# Mutating a minibinder against a DUF2087 protein

The starting design is a helical minibinder of 68 residues that sits against a DUF2087 domain-containing protein from a Chloroflexota bacterium.

Target sequence: MLMPMTEAAIHPTVHGAAEIDLELFTFVERYATTLFRWDLILFFGKHPDTEWTPAEVAQKVQRNVLVSTKELDDLTYLRLLVRRYTPERTTYRLSRRAAMRRAAVRLADLDGKPRYPNVA

Starting design: EEEEEDDDDDDEDEEDEDENRIQIIVRFLFLVANGGDPAAFGEVKERLQERYPPQFKRIFKLFEELRA

Predicted structure:
């Protein structure tokens, strides 16, 4: 009779928003090192399964496409994003690595809470 | 001559990076506070005091101004 240690060890007990947000603090310290990267992380966290071209990203975050492409490549190097090449274009999406995905999605969820819309 | 310096133009770049970090942490603190969980906010605030002691007062002042 084997109690699967992996099941107990791989079921990280998340005891609440405090522990999640402390892990998120570490993520922000490491990856959101400029306001532009902050904006990109929020953008991809709001669209965790969508692929975007550099032009589409630049339009959505209202930045220059050449600067946006550089930042997208930097975030790909850091493994927050995944770049995909097709014959027609290059696209970027949020990594499916569990830690990266959880952090970016959580940050976007916090940003999406209705403070500004409730004022209107 | 002035010299000394030890640290030339790098100081300007470090100040810009420090300012970016401060502004990002202020935004993060605002998001956690807006999340509505006081325990989460308290824990993040304590970690901020531990990790950024010389900047904590400024970060928290900017955060309070953002919420006002």
């Amino acid at each position: 009779m084997l109690m699967p240690m992996t099941e107990a060890a791989i079921h990280p007990t998340v005891h609440g928003a405090a522990e999640i947000d402390l892990e998120l603090f570490t993520f922000v310290e490491r990856y959101a090192t400029t306001l532009f990267r902050w904006d990109l992380i929020l953008f991809f966290g709001k669209h965790p399964d969508t692929e975007w071209t550099p032009a589409e990203v630049a339009q959505k975050v209202q930045r220059n496409v050449l600067v946006s492409t550089k930042e997208l490549d930097d975030l790909t190097y850091l493994r927050l994003l995944v770049r995909r090449y097709t014959p027609e274009r290059t696209t970027y999406r949020l990594s499916r690595r569990a830690a990266m995905r959880r952090a970016a999605v959580r940050l976007a969820d916090l940003d999406g809470k209705p403070r500004y819309p409730n004022v209107a | 001559e002035e010299e000394e310096e030890d640290d030339d133009d790098d100081d300007e770049d470090e100040e810009d990076e420090d300012e970016n970090r401060i502004q990002i942490i202020v935004r993060f603190l605002f998001l956690v506070a807006n999340g509505g969980d006081p325990a989460a906010f308290g824990e993040v605030k304590e970690r901020l005091q531990e990790r950024y002691p010389p900047q904590f007062k400024r970060i928290f002042k900017l955060f309070e101004e953002l919420r006002a």

The binder's first helix lays I24, R27, F28 and L31 around target W38, with V32 against target D21. Binder D37, in the following loop, meets target A17. The second helix runs along target A17 to F25, and binder R51 and Y52 reach target E29.

The structures and binding effects here are model predictions, so experiments might show otherwise. Each step mutates the working design, meaning the best so far.

## Step 1

The mutation is F to D at position 28, whose ring nestles among target L24, F25, V28, W38 and L107. Set against the starting design, predicted affinity comes out far behind. No reliable pose emerges, probably because a nonpolar pocket cannot compensate for burying a charge. F28 stays.

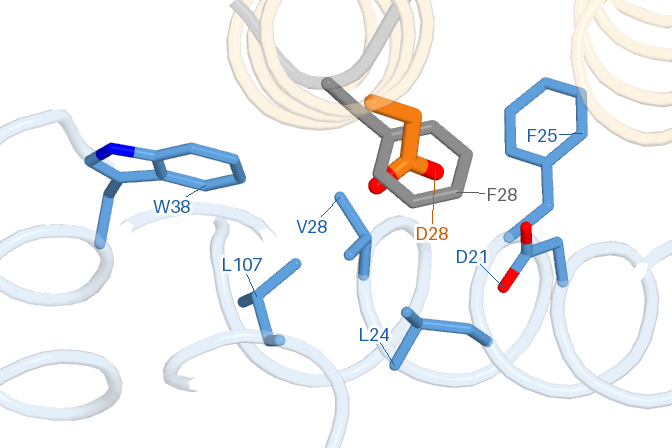
F to D at position 28, overlaid on the earlier pose, with the old side chain gray, the new one orange, and target residues including F25 and W38 blue. Throughout, dashed lines are the polar contacts of just the one model drawn; the description keeps to bonds found in a majority of the models.

## Step 2

D to S at position 37 shortens the loop residue touching target A17. The predicted binding outcome is a loss. Serine only grazes target A17, A18 and D21, suggesting that aspartate's reach or charge helps seat the loop. D37 stays.

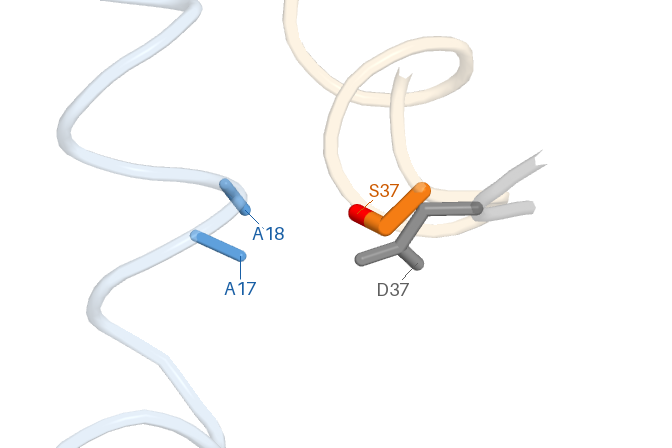
D to S at position 37, beside target A17 and A18.

## Step 3

A to I at position 40 enlarges a second-helix residue facing target A17 and A18. Modelled affinity moves sharply downward. Isoleucine meets target A17 and D21, while binder D37, R47 and Y52 lose packing contacts. The branched side chain may wedge the helix away, and alanine is retained.

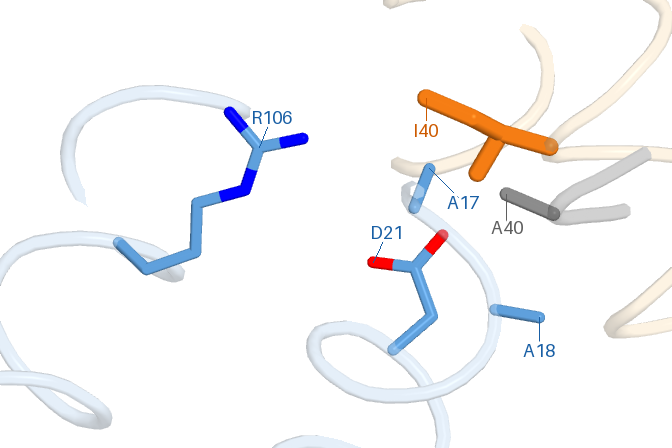
A to I at position 40, with target A17, A18 and D21.

## Step 4

D to L at position 37 comes with Y to I at position 52. The aspartate touches target A17; the tyrosine, also in a loop, rests on target F25 and hydrogen-bonds to E29. Computed affinity comes out far behind the working design. The variant cannot be placed with confidence. Either loop could be responsible, and both mutations are dropped.

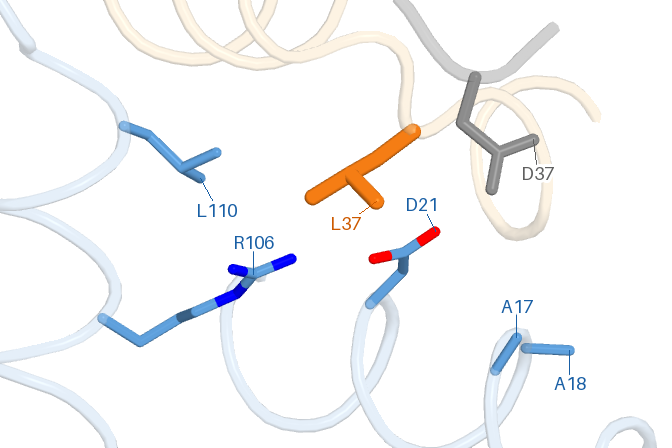
D to L at position 37, near target A17, A18 and D21.

## Step 5

V to L at position 32 lengthens the first-helix residue against target D21. The predicted outcome is a gain, and L32 joins the working design. Leucine still touches target D21. Target L22 now meets binder A40 instead of R47, and binder Y52 loses its packing against target E29. These shifts offer no clear explanation, though leucine's greater preference for helices may contribute.

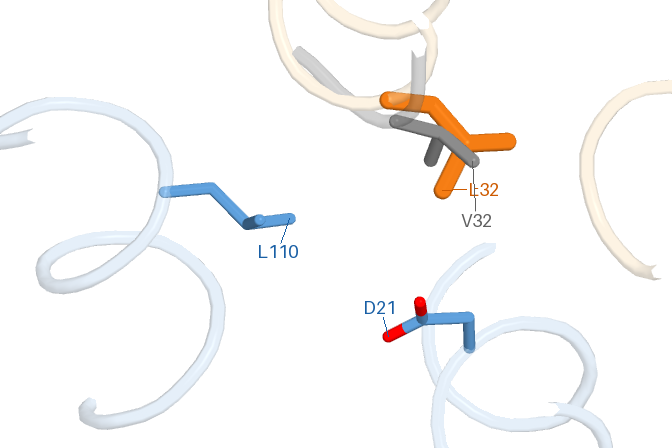
V to L at position 32, with target D21 and L110.

## Step 6

This step pairs N to L at position 34 with R to Q at position 47. Binder N34, in the first helix, hydrogen-bonds to the backbone of target P114 and touches R115; binder R47, in the second, lies on target F25. Expected affinity moves downward. Leucine keeps the R115 contact but has no side-chain group for the hydrogen bond, and glutamine merely brushes target L22 and F25. Either loss could matter, and neither mutation is kept.

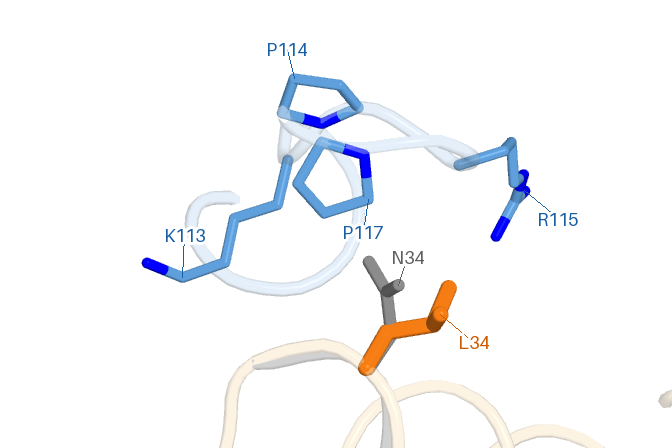
N to L at position 34, beside target P114 and R115.

## Step 7

G to L at position 36 accompanies E to R at position 43. The loop glycine skims target D21, R106 and L110, and the second-helix glutamate contacts target L22. Predicted affinity comes out far behind, so both are discarded. Leucine finds little contact, and arginine turns to target A18. Binder N34 loses its bond to target P114, and binder D37 leaves target A17 and A18. The loop may need glycine's flexibility, but the mutations are not separated.

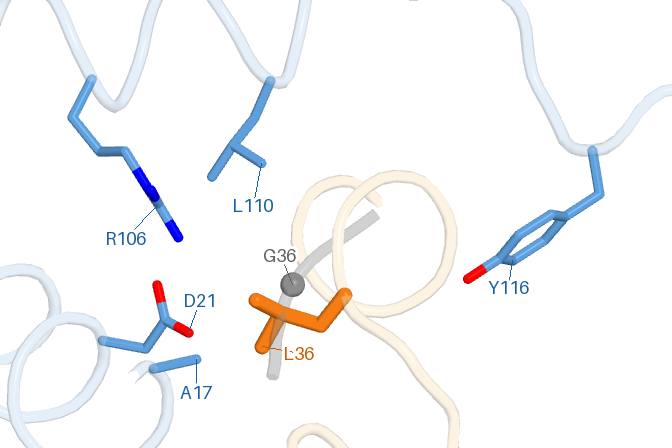
G to L at position 36, near target A17, D21 and R106.

## Step 8

Two mutations fall in the first helix: N to Q at position 20 and I to Y at position 25. The asparagine hardly reaches target T33, and the isoleucine has no consistent partner. The computed binding outcome is a gain, and both are carried forward.

Binder Q20 lies against target T34 and L35 and hydrogen-bonds to the L35 backbone, while binder Y25 covers target F25 and E29. The longer amide and the aromatic ring plausibly widen the interface, although their separate contributions are unknown.

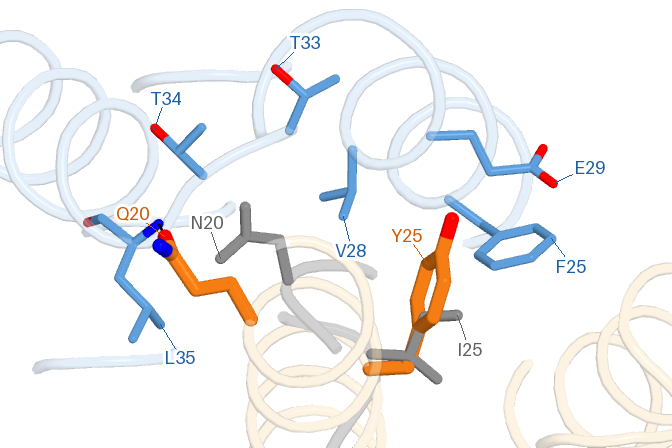
N to Q at position 20 and I to Y at position 25, with target F25, E29, T34 and L35.

## Step 9

E to D at position 43 shortens the side chain on target L22 while keeping its charge. Modelled affinity moves downward. Aspartate still touches L22, but hydrogen bonds disappear between binder N34 and the backbone of target Y116, and between the binder's L66 backbone and target R115. Local contacts do not explain the decline. E43 stays.

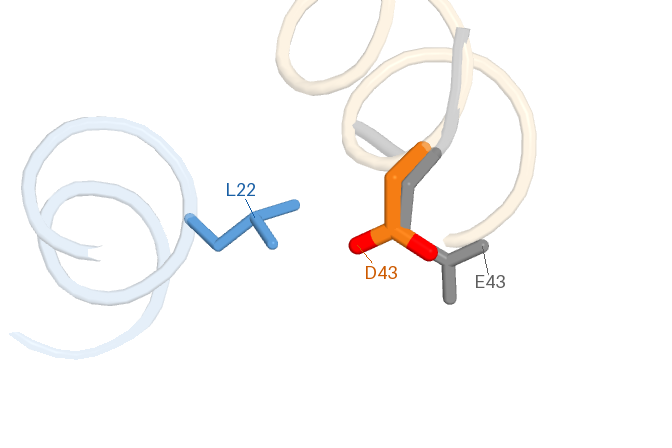
E to D at position 43, beside target L22.

## Step 10

Q to V at position 23 replaces a first-helix residue in glancing contact with target L35. Predicted affinity comes out about even. Valine settles against L35 as binder R27 lets go of it, so the changes may cancel. The working design keeps Q23.

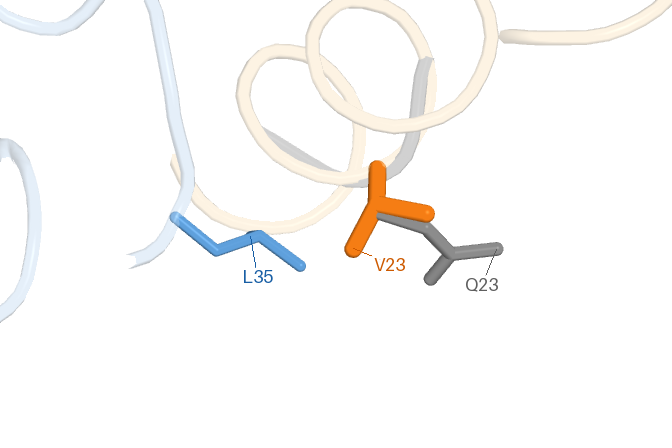
Q to V at position 23, beside target L35.

## Step 11

F to Y at position 28 is combined with N to R at position 34. The phenylalanine fills the nonpolar pocket, while the asparagine touches target R115 and bonds to the backbone of P114 and Y116. The predicted outcome is a large loss. Tyrosine hydrogen-bonds to the backbone of target D21 and F25 but loses L107, arginine finds no lasting partner, and binder Y25 and F30 lose contacts. Both sites appear disturbed, and neither mutation is kept.

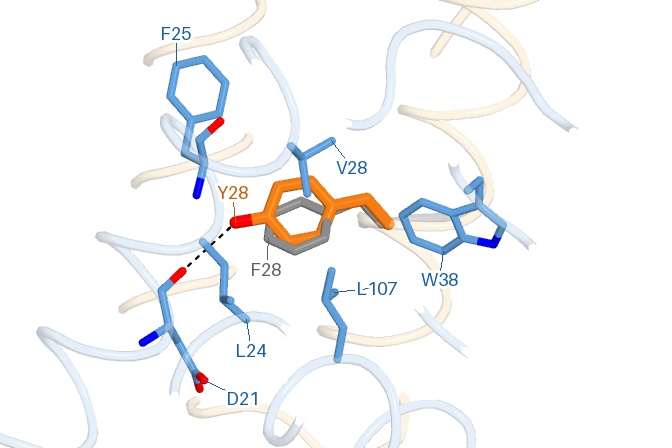
F to Y at position 28, among target D21, F25, W38 and L107.

## Step 12

D to A at position 8, a first-helix site without regular target contact, accompanies F to Y at position 28 in the pocket. Computed affinity moves steeply downward, and the pair is dropped. Alanine makes no stable contact either. Tyrosine retains the pocket partners and bonds to the backbone of target D21 and F25, yet its location makes it the likelier cause.

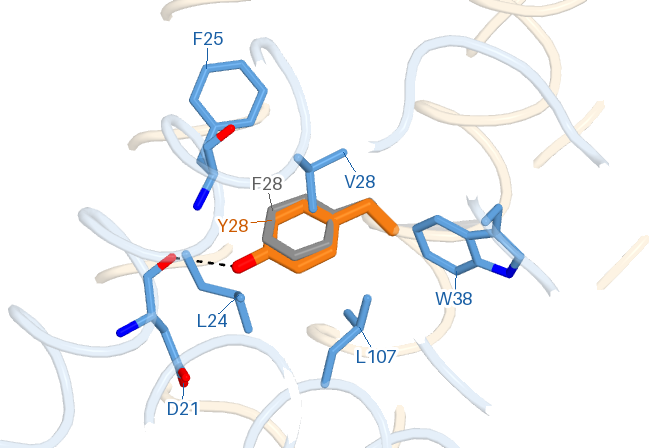
F to Y at position 28, with target L24, F25, V28 and W38.

## Step 13

F to E at position 28 and L to M at position 32 alter the pocket residue and its neighbor on target D21. Expected affinity comes out far behind the working design. Methionine keeps the D21 contact. Glutamate touches target F25 and V28 and bonds to the F25 backbone, but loses L24, W38 and L107. As in step 1, buried charge is a likely cost, though methionine's share is unknown. Both are discarded.

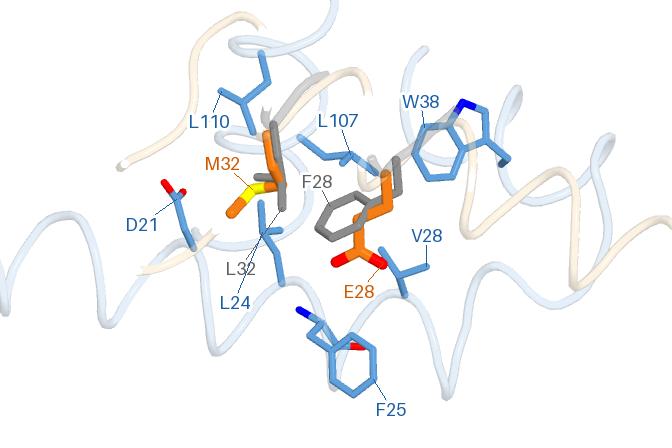
F to E at position 28 and L to M at position 32, with target D21, F25, V28 and W38.

## Step 14

F to Y at position 28 now stands alone, adding just a hydroxyl to the ring in the pocket. The modelled binding outcome is a large loss, so this mutation suffices to do the damage. Tyrosine keeps the pocket contacts and bonds to the backbone of target D21 and F25, while binder N34 and L66 lose their bonds to target Y116 and R115, respectively. The new bonds probably fail to repay the cost of stripping water from the hydroxyl and fitting it in. F28 stays.

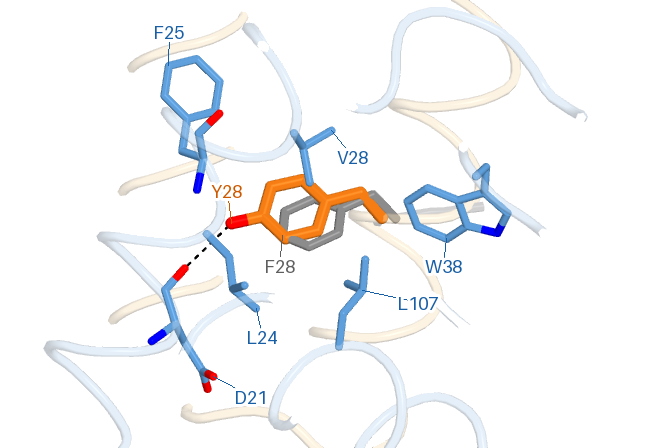
F to Y at position 28, surrounded by target D21, L24, F25 and L107.

## Step 15

P to G at position 54 changes a third-helix residue with no persistent target contact. Predicted affinity hardly moves. Glycine is likewise off the interface, which probably explains the tolerance, although binder N34 loses its packing against target R115. P54 is retained.

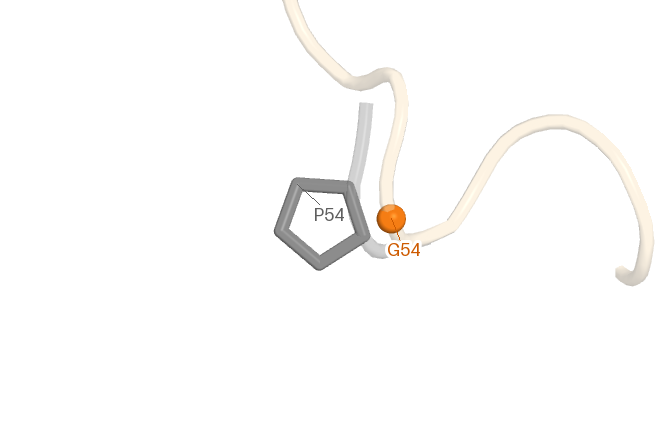
P to G at position 54, with no target residue near enough to draw.

## Step 16

V to R at position 44 replaces a second-helix residue that now rests on target F25. Computed affinity comes out far behind. Arginine contacts target D21 and F25 and bonds to the D21 backbone, but the binder shifts, and its F30 and N34 lose contacts with the target loop at P114 and R115. The long, charged side chain seems to fit only by displacing the binder. V44 stays.

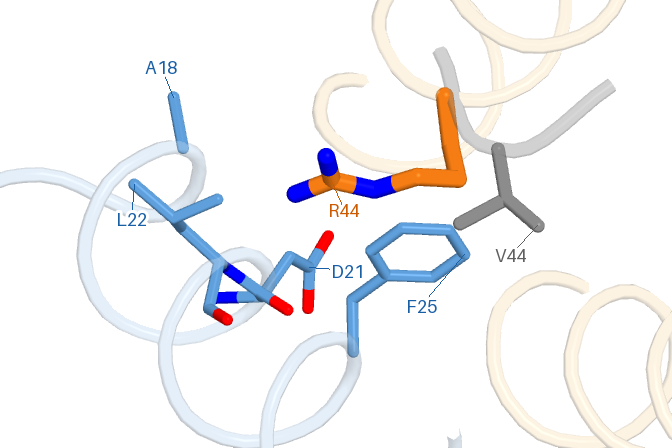
V to R at position 44, with target D21, L22 and F25.

## The final design and what the target wants

The best design carries V to L at position 32, N to Q at position 20 and I to Y at position 25. It is predicted to bind far better than the start, with a confidently modelled interface.

Final design: EEEEEDDDDDDEDEEDEDEQRIQIYVRFLFLLANGGDPAAFGEVKERLQERYPPQFKRIFKLFEELRA

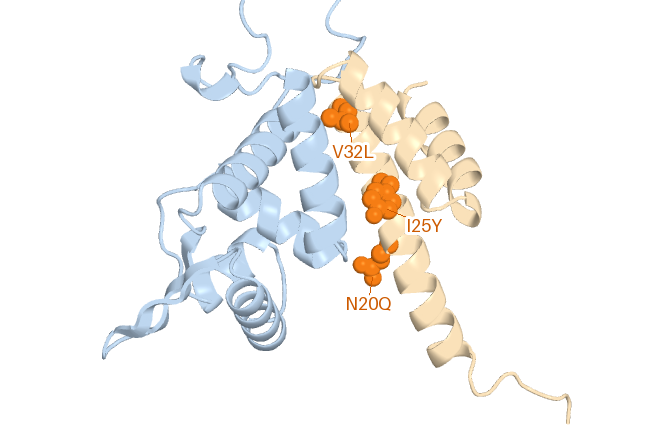
The final complex, with the target pale blue, the binder pale orange, and side chains that differ from the start as orange spheres.

The predictions favor phenylalanine at binder position 28, in the pocket of target L24, F25, V28, W38 and L107, flanked by the binder's nonpolar I24 and L31. They prefer leucine to valine at 32, and favor Q20 and Y25 as a pair, reaching the target's L35 backbone and its F25 and E29.

Along the second helix, they favor compact side chains at 40 and 44, and glutamate over aspartate at 43. Polar contacts line the rim: binder N34 bonds to the backbone of target P114 and Y116, binder D37 sits on target A17 and A18, and binder R51 and Y52 hold target E29 by a salt bridge and a hydrogen bond. Of these rim residues, only D37 is tested alone, and it outperforms serine.

The predictions argue against an acid or even a hydroxyl at 28, isoleucine's bulk at 40, and a long, charged side chain at 44. At 28 and 44, variants gain hydrogen bonds yet lose much predicted affinity, which suggests that a close nonpolar fit matters more there.